Minibinder design against a Sulfurimonas thioredoxin family protein

Target, a thioredoxin family protein from Sulfurimonas: MKYFLILLALSLSLFADSIEWNKDYKTAVEKAKKTDKLVFVFITSKDCKFCKKLKETTLEDKNIVQKINKAYSSVIVMKDKDFFPSKLNAKATPMLYFLDKNENIIDYSLGYWDVADFNFILKDVQKRYLKGMKK

Starting binder: QKRRRRRPLSEAEREMAEILVVMIRRRRKRRPPDETGEEPERPVLRQMLASSPFSEEEKERIIDDVIERMQ

Structure prediction before any mutation:
């Protein structure tokens, strides 16, 4: 009994450690509609140093992961390989888009941002979204 | 040395400059007033353009435009 509870606790902590990436953009939007969430689009490119840094540092922070998984249906797309709407400017990467479930752009971000800065970005996105709902 | 007239930014360069202005304004909101020289904006702007199709000359032209807008 004692070792069973310890083993279960370790399993639960492993499941909490990463963003739930959908397989493609269309799936991310479909899931956002079904679950009444926003859409988080991480646009990457081949050999993108700062895409790797963002993904492996800031986007692995436990508080950021929790905030994103709670509010967003998320997807990574590679520029020139994966589908995403052409209205999303992606000439430079890492490019992040925050959309509503109807694919309207709420906000965007370009480049590497550390945990502290990214938390403020997420806060500003929520403020902008709520303000747009009140009109 | 006098400033030479630069050619106009292309549409793609102008669109990128508009994005970068927004990014720099966002960054400045978090900067304390006493840290203005700590992180020169040009290195940050180069980082944001590091993975882009623009040539190094085009990147510097975009960055110059952004810096002028932010003064």

All structures and binding outcomes described here were predicted from models of the target–binder complex, and none was measured.

Trial 1. R27Y was expected to bind about as well as the parent, here the starting binder. Arg27, in the binder's first helix, lay against the target's Trp113, and tyrosine did the same, suggesting that this contact did not need a positive charge. The parent was retained.

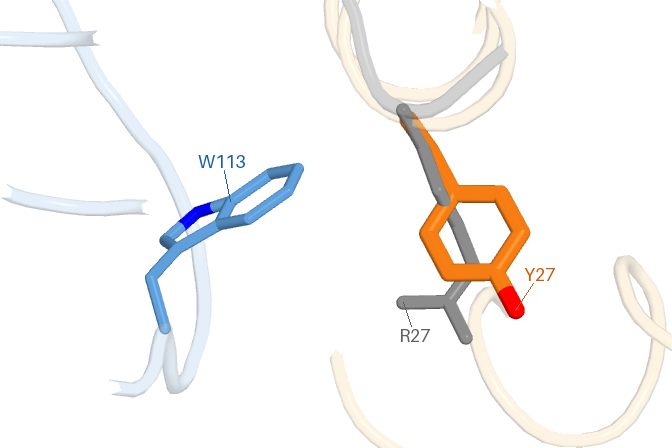
R27Y beside target Trp113, with the old side chain in gray, the new one in orange and target residues in blue. The close-ups each come from a single predicted structure, whose polar contacts are dashed; the text counts only contacts that most of the models share.

Trial 2. M48L was expected to be a weaker binder and was dropped. Met48, in the second helix, touched the target's Leu110 and Trp113. Leucine kept Leu110 but met Gly111 in place of Trp113. The longer, flexible methionine probably fitted this hydrophobic patch better than a branched side chain.

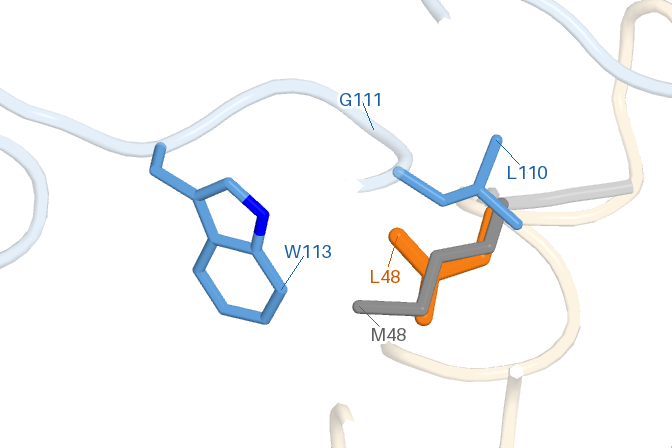
M48L with target Leu110, Gly111 and Trp113.

Trial 3. M48G gave what was expected to be a much weaker binder. Glycine only grazed the target's Ala92, Thr93 and Leu110, and the binder's Met23 lost its hold on target Tyr108 and Ser109. Removing the side chain likely left a gap in the interface and may also have loosened the helix.

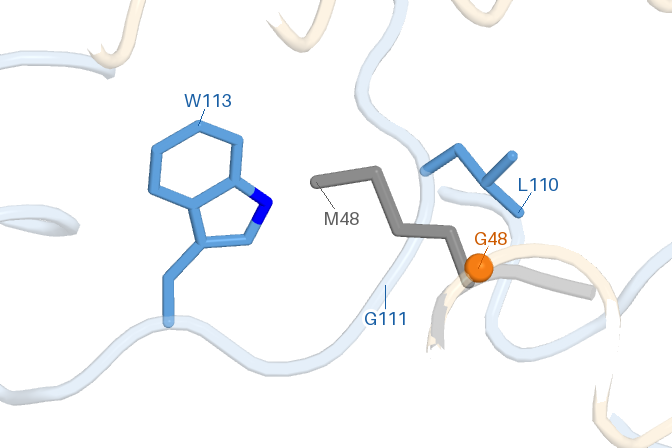
M48G with target Leu110, Gly111 and Trp113.

Trial 4. R26Q+F54M was also expected to be a far weaker binder. In the first helix, Arg26 had formed a salt bridge with the target's Asp107, hydrogen-bonded to the Tyr108 backbone and leaned on Trp113 and Ile121. Glutamine made only glancing contacts. In the loop after the second helix, Phe54 had rested on target Lys91, whereas methionine found no stable partner. Either loss could have been responsible.

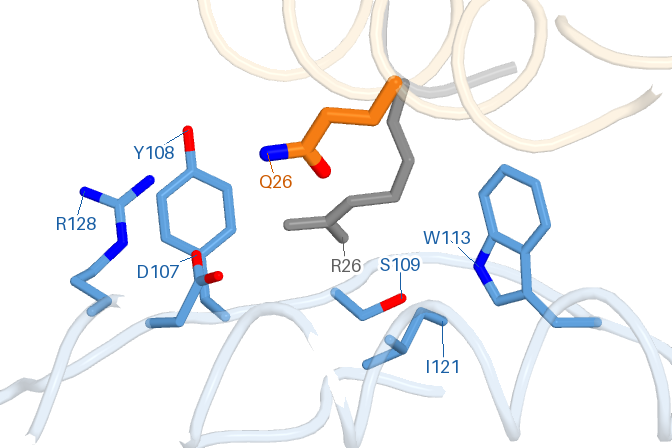
R26Q with target Asp107, Tyr108, Trp113 and Ile121.

Trial 5. With L20V+M23F, a much weaker binder was expected. Position 20 only brushed the target's Leu110 before and after, and Phe23 reached the same residues as Met23: target Tyr108, Ser109, Leu110 and Trp113. However, the binder's Ile19 came away from target Asn89 and Leu110. The rigid ring may have displaced the first helix, though the two mutations were not separated.

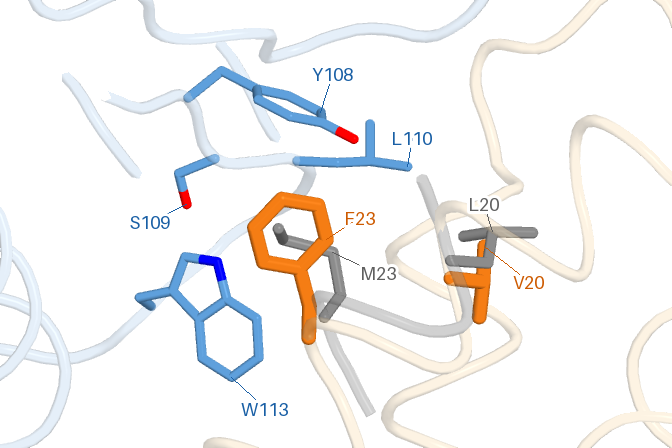
L20V+M23F with target Tyr108, Ser109, Leu110 and Trp113.

Trial 6. I19A+R30E was expected to be a far weaker binder than the parent. Ile19 had covered the target's Asn89, Tyr108 and Leu110, but alanine scarcely reached Tyr108. Farther along the helix, Arg30 had paired with target Asp117 and rested on Phe120, while glutamate made no lasting contact. Lost hydrophobic bulk and a negative charge near Asp117 were both plausible causes.

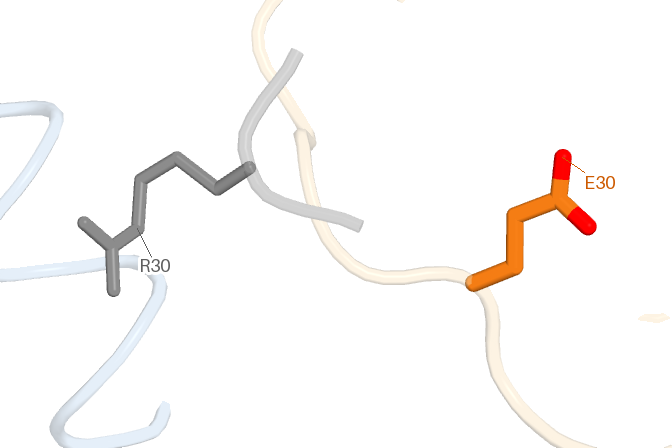
R30E, with the old binder overlaid on the new pose and no target residue near enough to be drawn.

Trial 7. For R27Y+M48L, the expectation was a weaker binder. Tyr27 kept its contact with the target's Trp113, and this time Leu48 reached that ring too, but the binder's Met23 and Arg26 lost it. Given the two single mutants, leucine was the likely cause, and touching Trp113 was apparently not enough to replace methionine.

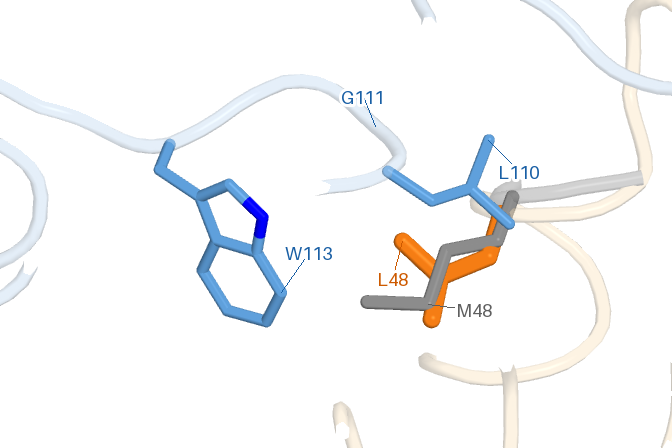
M48L with target Leu110, Gly111 and Trp113.

Trial 8. L49E was expected to be a much weaker binder. Neither residue at this second-helix position made steady contact with the target, yet the binder's Met23 and Arg26 left target Trp113, and its Ala12 left Lys91. Leu49 may have supported the binder's own fold, which a charged replacement could disturb.

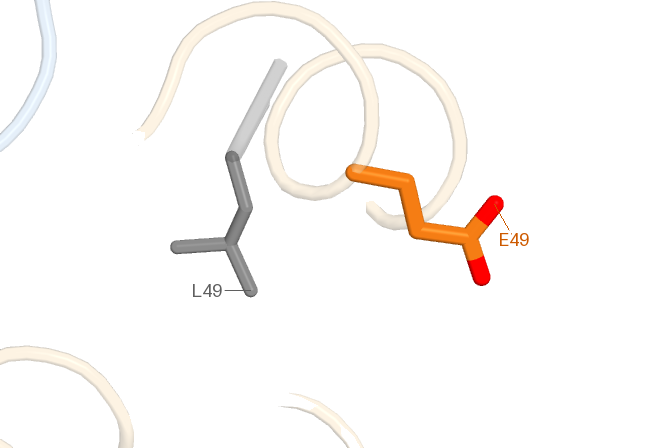
L49E, with the old binder superimposed on the new pose and no target residue close enough to show.

Trial 9. S51N left predicted binding essentially unchanged. Ser51, in the loop after the second helix, sat against the target's Cys48 and shared a backbone-to-backbone hydrogen bond with Thr93. Asparagine preserved both and added a hydrogen bond to the backbone of target Asp47. The extra bond brought no clear benefit, and the parent stayed.

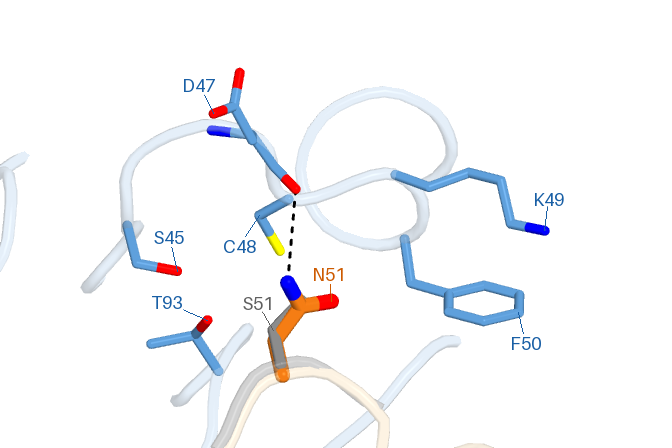
S51N with target Asp47, Cys48 and Thr93.

Trial 10. M23Q+M48L was expected to be a weaker binder. Gln23 gained a hydrogen bond to the backbone of the target's Leu110 but gave up Tyr108 and Trp113, and Leu48 touched only Leu110. Since M48L alone had a similar outcome, the effect of glutamine was unclear, beyond its failing to make up the loss.

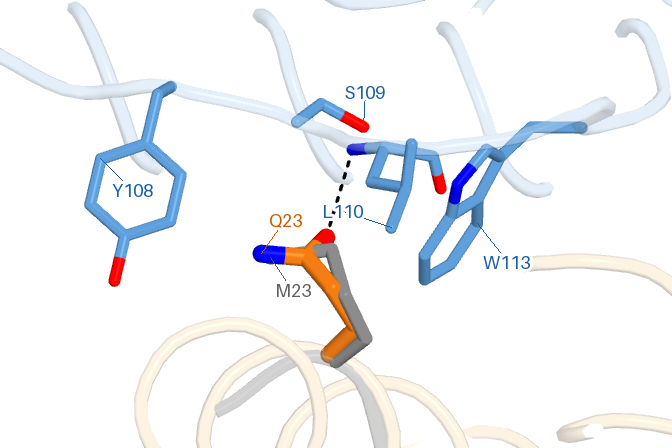
M23Q with target Tyr108, Ser109, Leu110 and Trp113.

Trial 11. Q47I, in the second helix, yielded a design expected to be a weaker binder. Glutamine and isoleucine both lay against the target's Phe50, so the local contacts did not explain the result. Elsewhere, the binder's Arg26 slipped off target Trp113 and Ile121 and came near the like-charged Arg128.

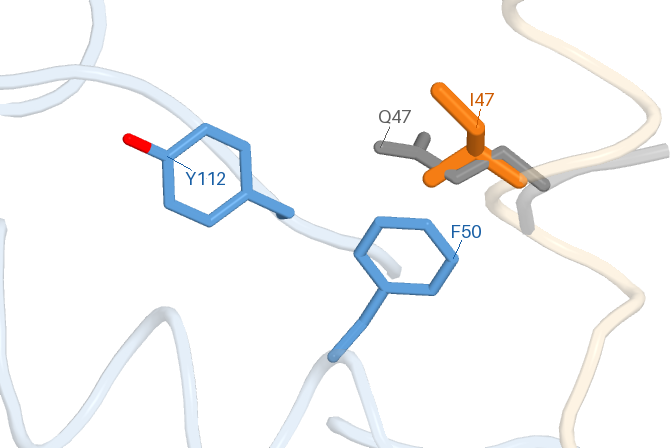
Q47I with target Phe50 and Tyr112.

Trial 12. S51F was expected to be a weaker binder as well. Phenylalanine retained serine's contacts with the target's Cys48 and Thr93 and also reached Lys49 and Phe50, while the binder's Arg26 shifted as in trial 11. Since asparagine had been tolerated, this site may have suited a compact polar side chain better than a bulky ring.

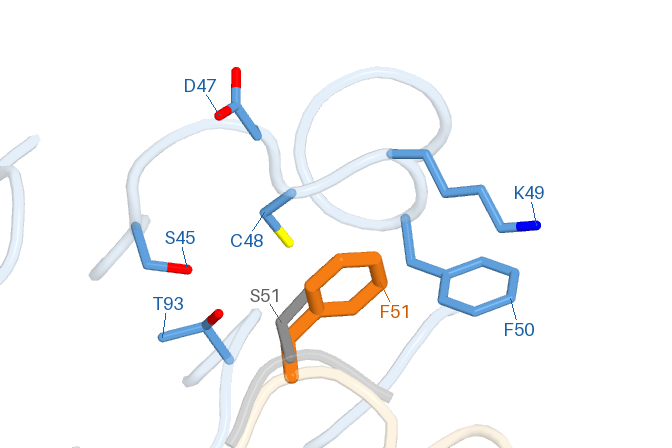
S51F with target Cys48, Lys49, Phe50 and Thr93.

Trial 13. A12D was expected to be neither a stronger nor a weaker binder and was not kept. Ala12, early in the first helix, touched the target's Lys91, and aspartate added a salt bridge to it, perhaps too exposed to contribute much. The binder's Arg26 again lost target Trp113 and Ile121, so that change alone was unlikely to explain the earlier setbacks.

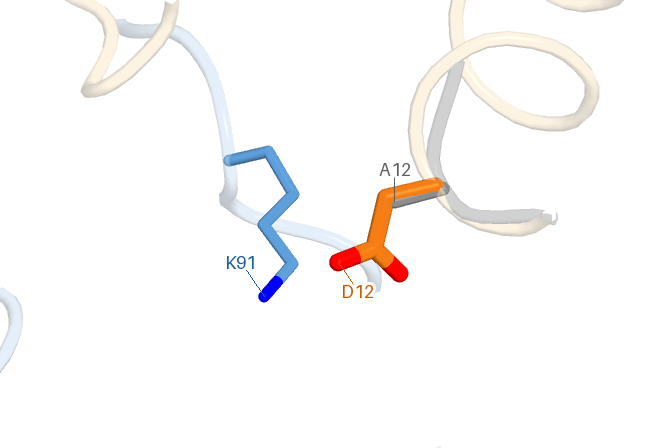
A12D beside target Lys91.

Trial 14. P53D was expected to be a stronger binder and became the parent. Pro53, in the loop after the second helix, had simply rested on the target's Lys91. Aspartate kept that contact and added a salt bridge to target Lys79 and a backbone-to-backbone hydrogen bond with Lys91. The gain plausibly came from placing an acid near two lysines and from replacing proline, whose backbone cannot donate a hydrogen bond. The binder's Arg26 also gained a hydrogen bond to target Ser109.

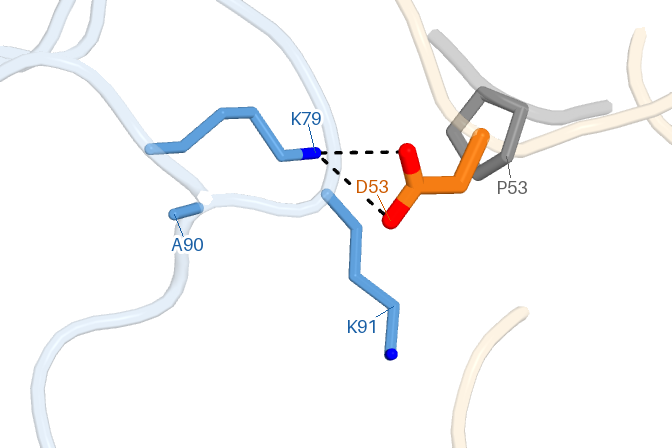
P53D with target Lys79, Ala90 and Lys91.

Trial 15. V22S+M23W was expected to be a weaker binder than the new parent. Ser22 stayed on the target's Tyr108, as valine had, but Trp23 held only Trp113, giving up the strand from Tyr108 to Leu110. The binder's Arg27 and Met48 also lost Trp113. The large ring may have crowded its neighbors, although a contribution from V22S could not be excluded.

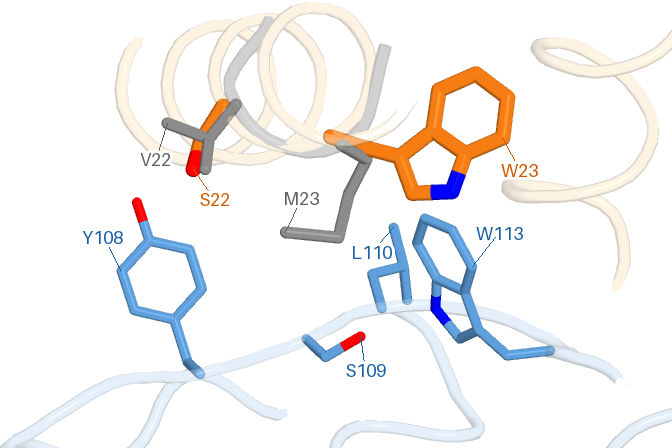
V22S+M23W with target Tyr108, Ser109, Leu110 and Trp113.

Trial 16. For V22H+S51N, binding was expected to be on a par with the parent, which was retained. His22 kept valine's contact with the target's Tyr108 and added a hydrogen bond to Asp107, while Asn51 again bonded to the backbone of target Asp47. The new bonds may have done little more than replace bonds to water.

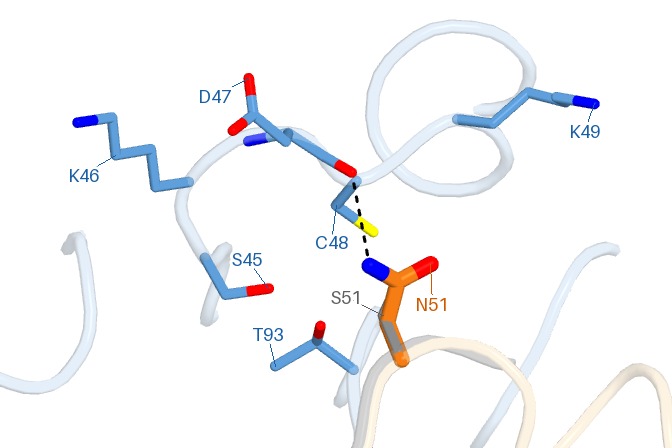
S51N with target Asp47, Cys48 and Thr93.

Trial 17. P40V+S51N was expected to be a stronger binder, and both mutations were carried into the parent. Asn51 made the same contacts as in its earlier trials, and neither proline nor valine at position 40 steadily touched the target. Because S51N had shown no clear benefit before, removing a proline from the second helix may have helped by steadying the binder. P40V was not tested alone, however.

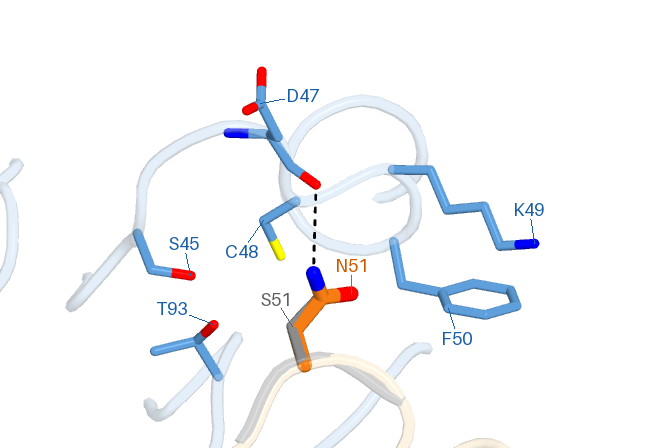
S51N with target Asp47, Cys48, Phe50 and Thr93.

Trial 18. R30K made little difference to expected binding and was not adopted. Lysine stayed against the target's Phe120 but lost arginine's salt bridge with Asp117. That bridge seemed dispensable, at least while the position kept a long, positively charged side chain.

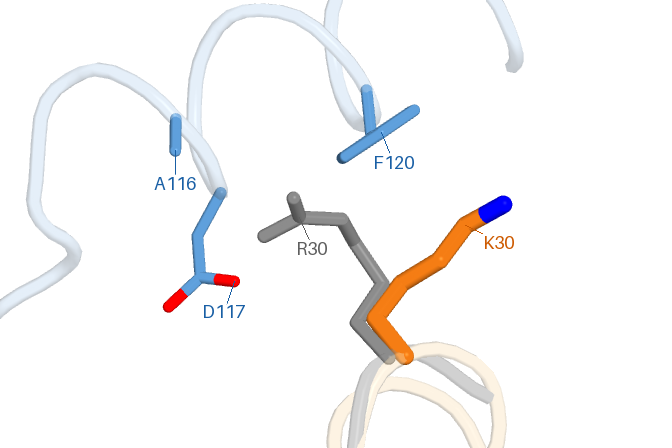
R30K with target Ala116, Asp117 and Phe120.

Trial 19. R26I was expected to be about as strong a binder as the parent, which remained in place. Isoleucine gave up arginine's salt bridge to the target's Asp107, its hydrogen bonds to Tyr108 and Ser109, and its contact with Ile121, settling against Trp113 and Phe120. Hydrophobic packing apparently could substitute for the polar network. Glutamine in trial 4 had supplied neither, though F54M accompanied it.

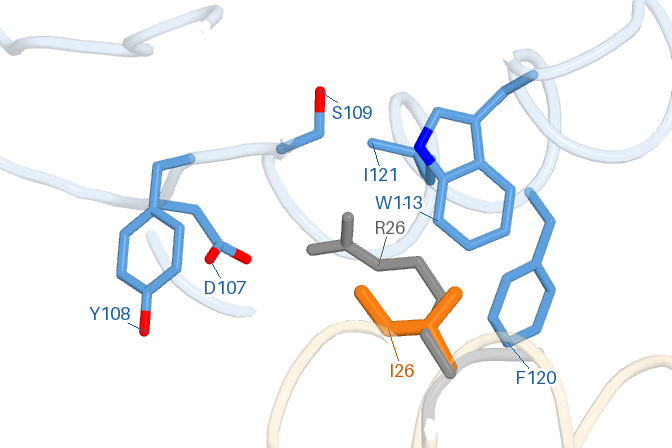
R26I with target Asp107, Tyr108, Ser109, Trp113, Phe120 and Ile121.

The best design overall carried P40V+S51N+P53D and was expected to be a stronger binder than the starting sequence, with a confidently modeled interface.

Final binder: QKRRRRRPLSEAEREMAEILVVMIRRRRKRRPPDETGEEVERPVLRQMLANSDFSEEEKERIIDDVIERMQ

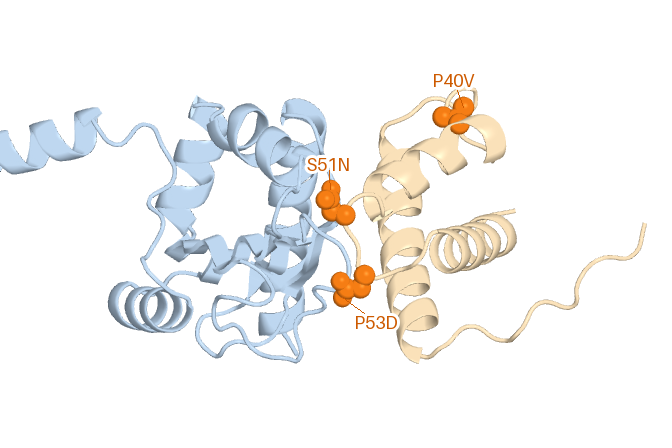
The final complex, with the target in pale blue, the binder in pale orange and the side chains that differ from the start as orange spheres.

The predictions favored a binder that covered the target's Tyr108, Leu110 and Trp113 with well-fitted hydrophobic side chains: Ile19, Met23 and Met48. The evidence was clearest for Met48, where leucine and especially glycine weakened predicted binding. Alanine at 19 and aromatic residues or glutamine at 23 also fared poorly, but only in double mutants.

In the binder's loop, the predictions favored aspartate at 53, reaching the target's Lys79 and bonding to the Lys91 backbone. Position 51 suited serine or asparagine, against target Cys48 and Thr93, and Gln47 was preferred to isoleucine beside target Phe50. Toward the end of the first helix, the target was more permissive, accepting arginine or isoleucine at 26, arginine or tyrosine at 27, and arginine or lysine at 30.

The models argued against a bulky ring at 51, an acid in place of Leu49 and, less certainly, an acid at 30 near the target's Asp117. Valine at 40, together with Asn51, was favored despite making no steady target contact. An added salt bridge or hydrogen bond often left predicted binding unchanged, so such additions were best judged alongside the hydrophobic fit and the binder's own fold.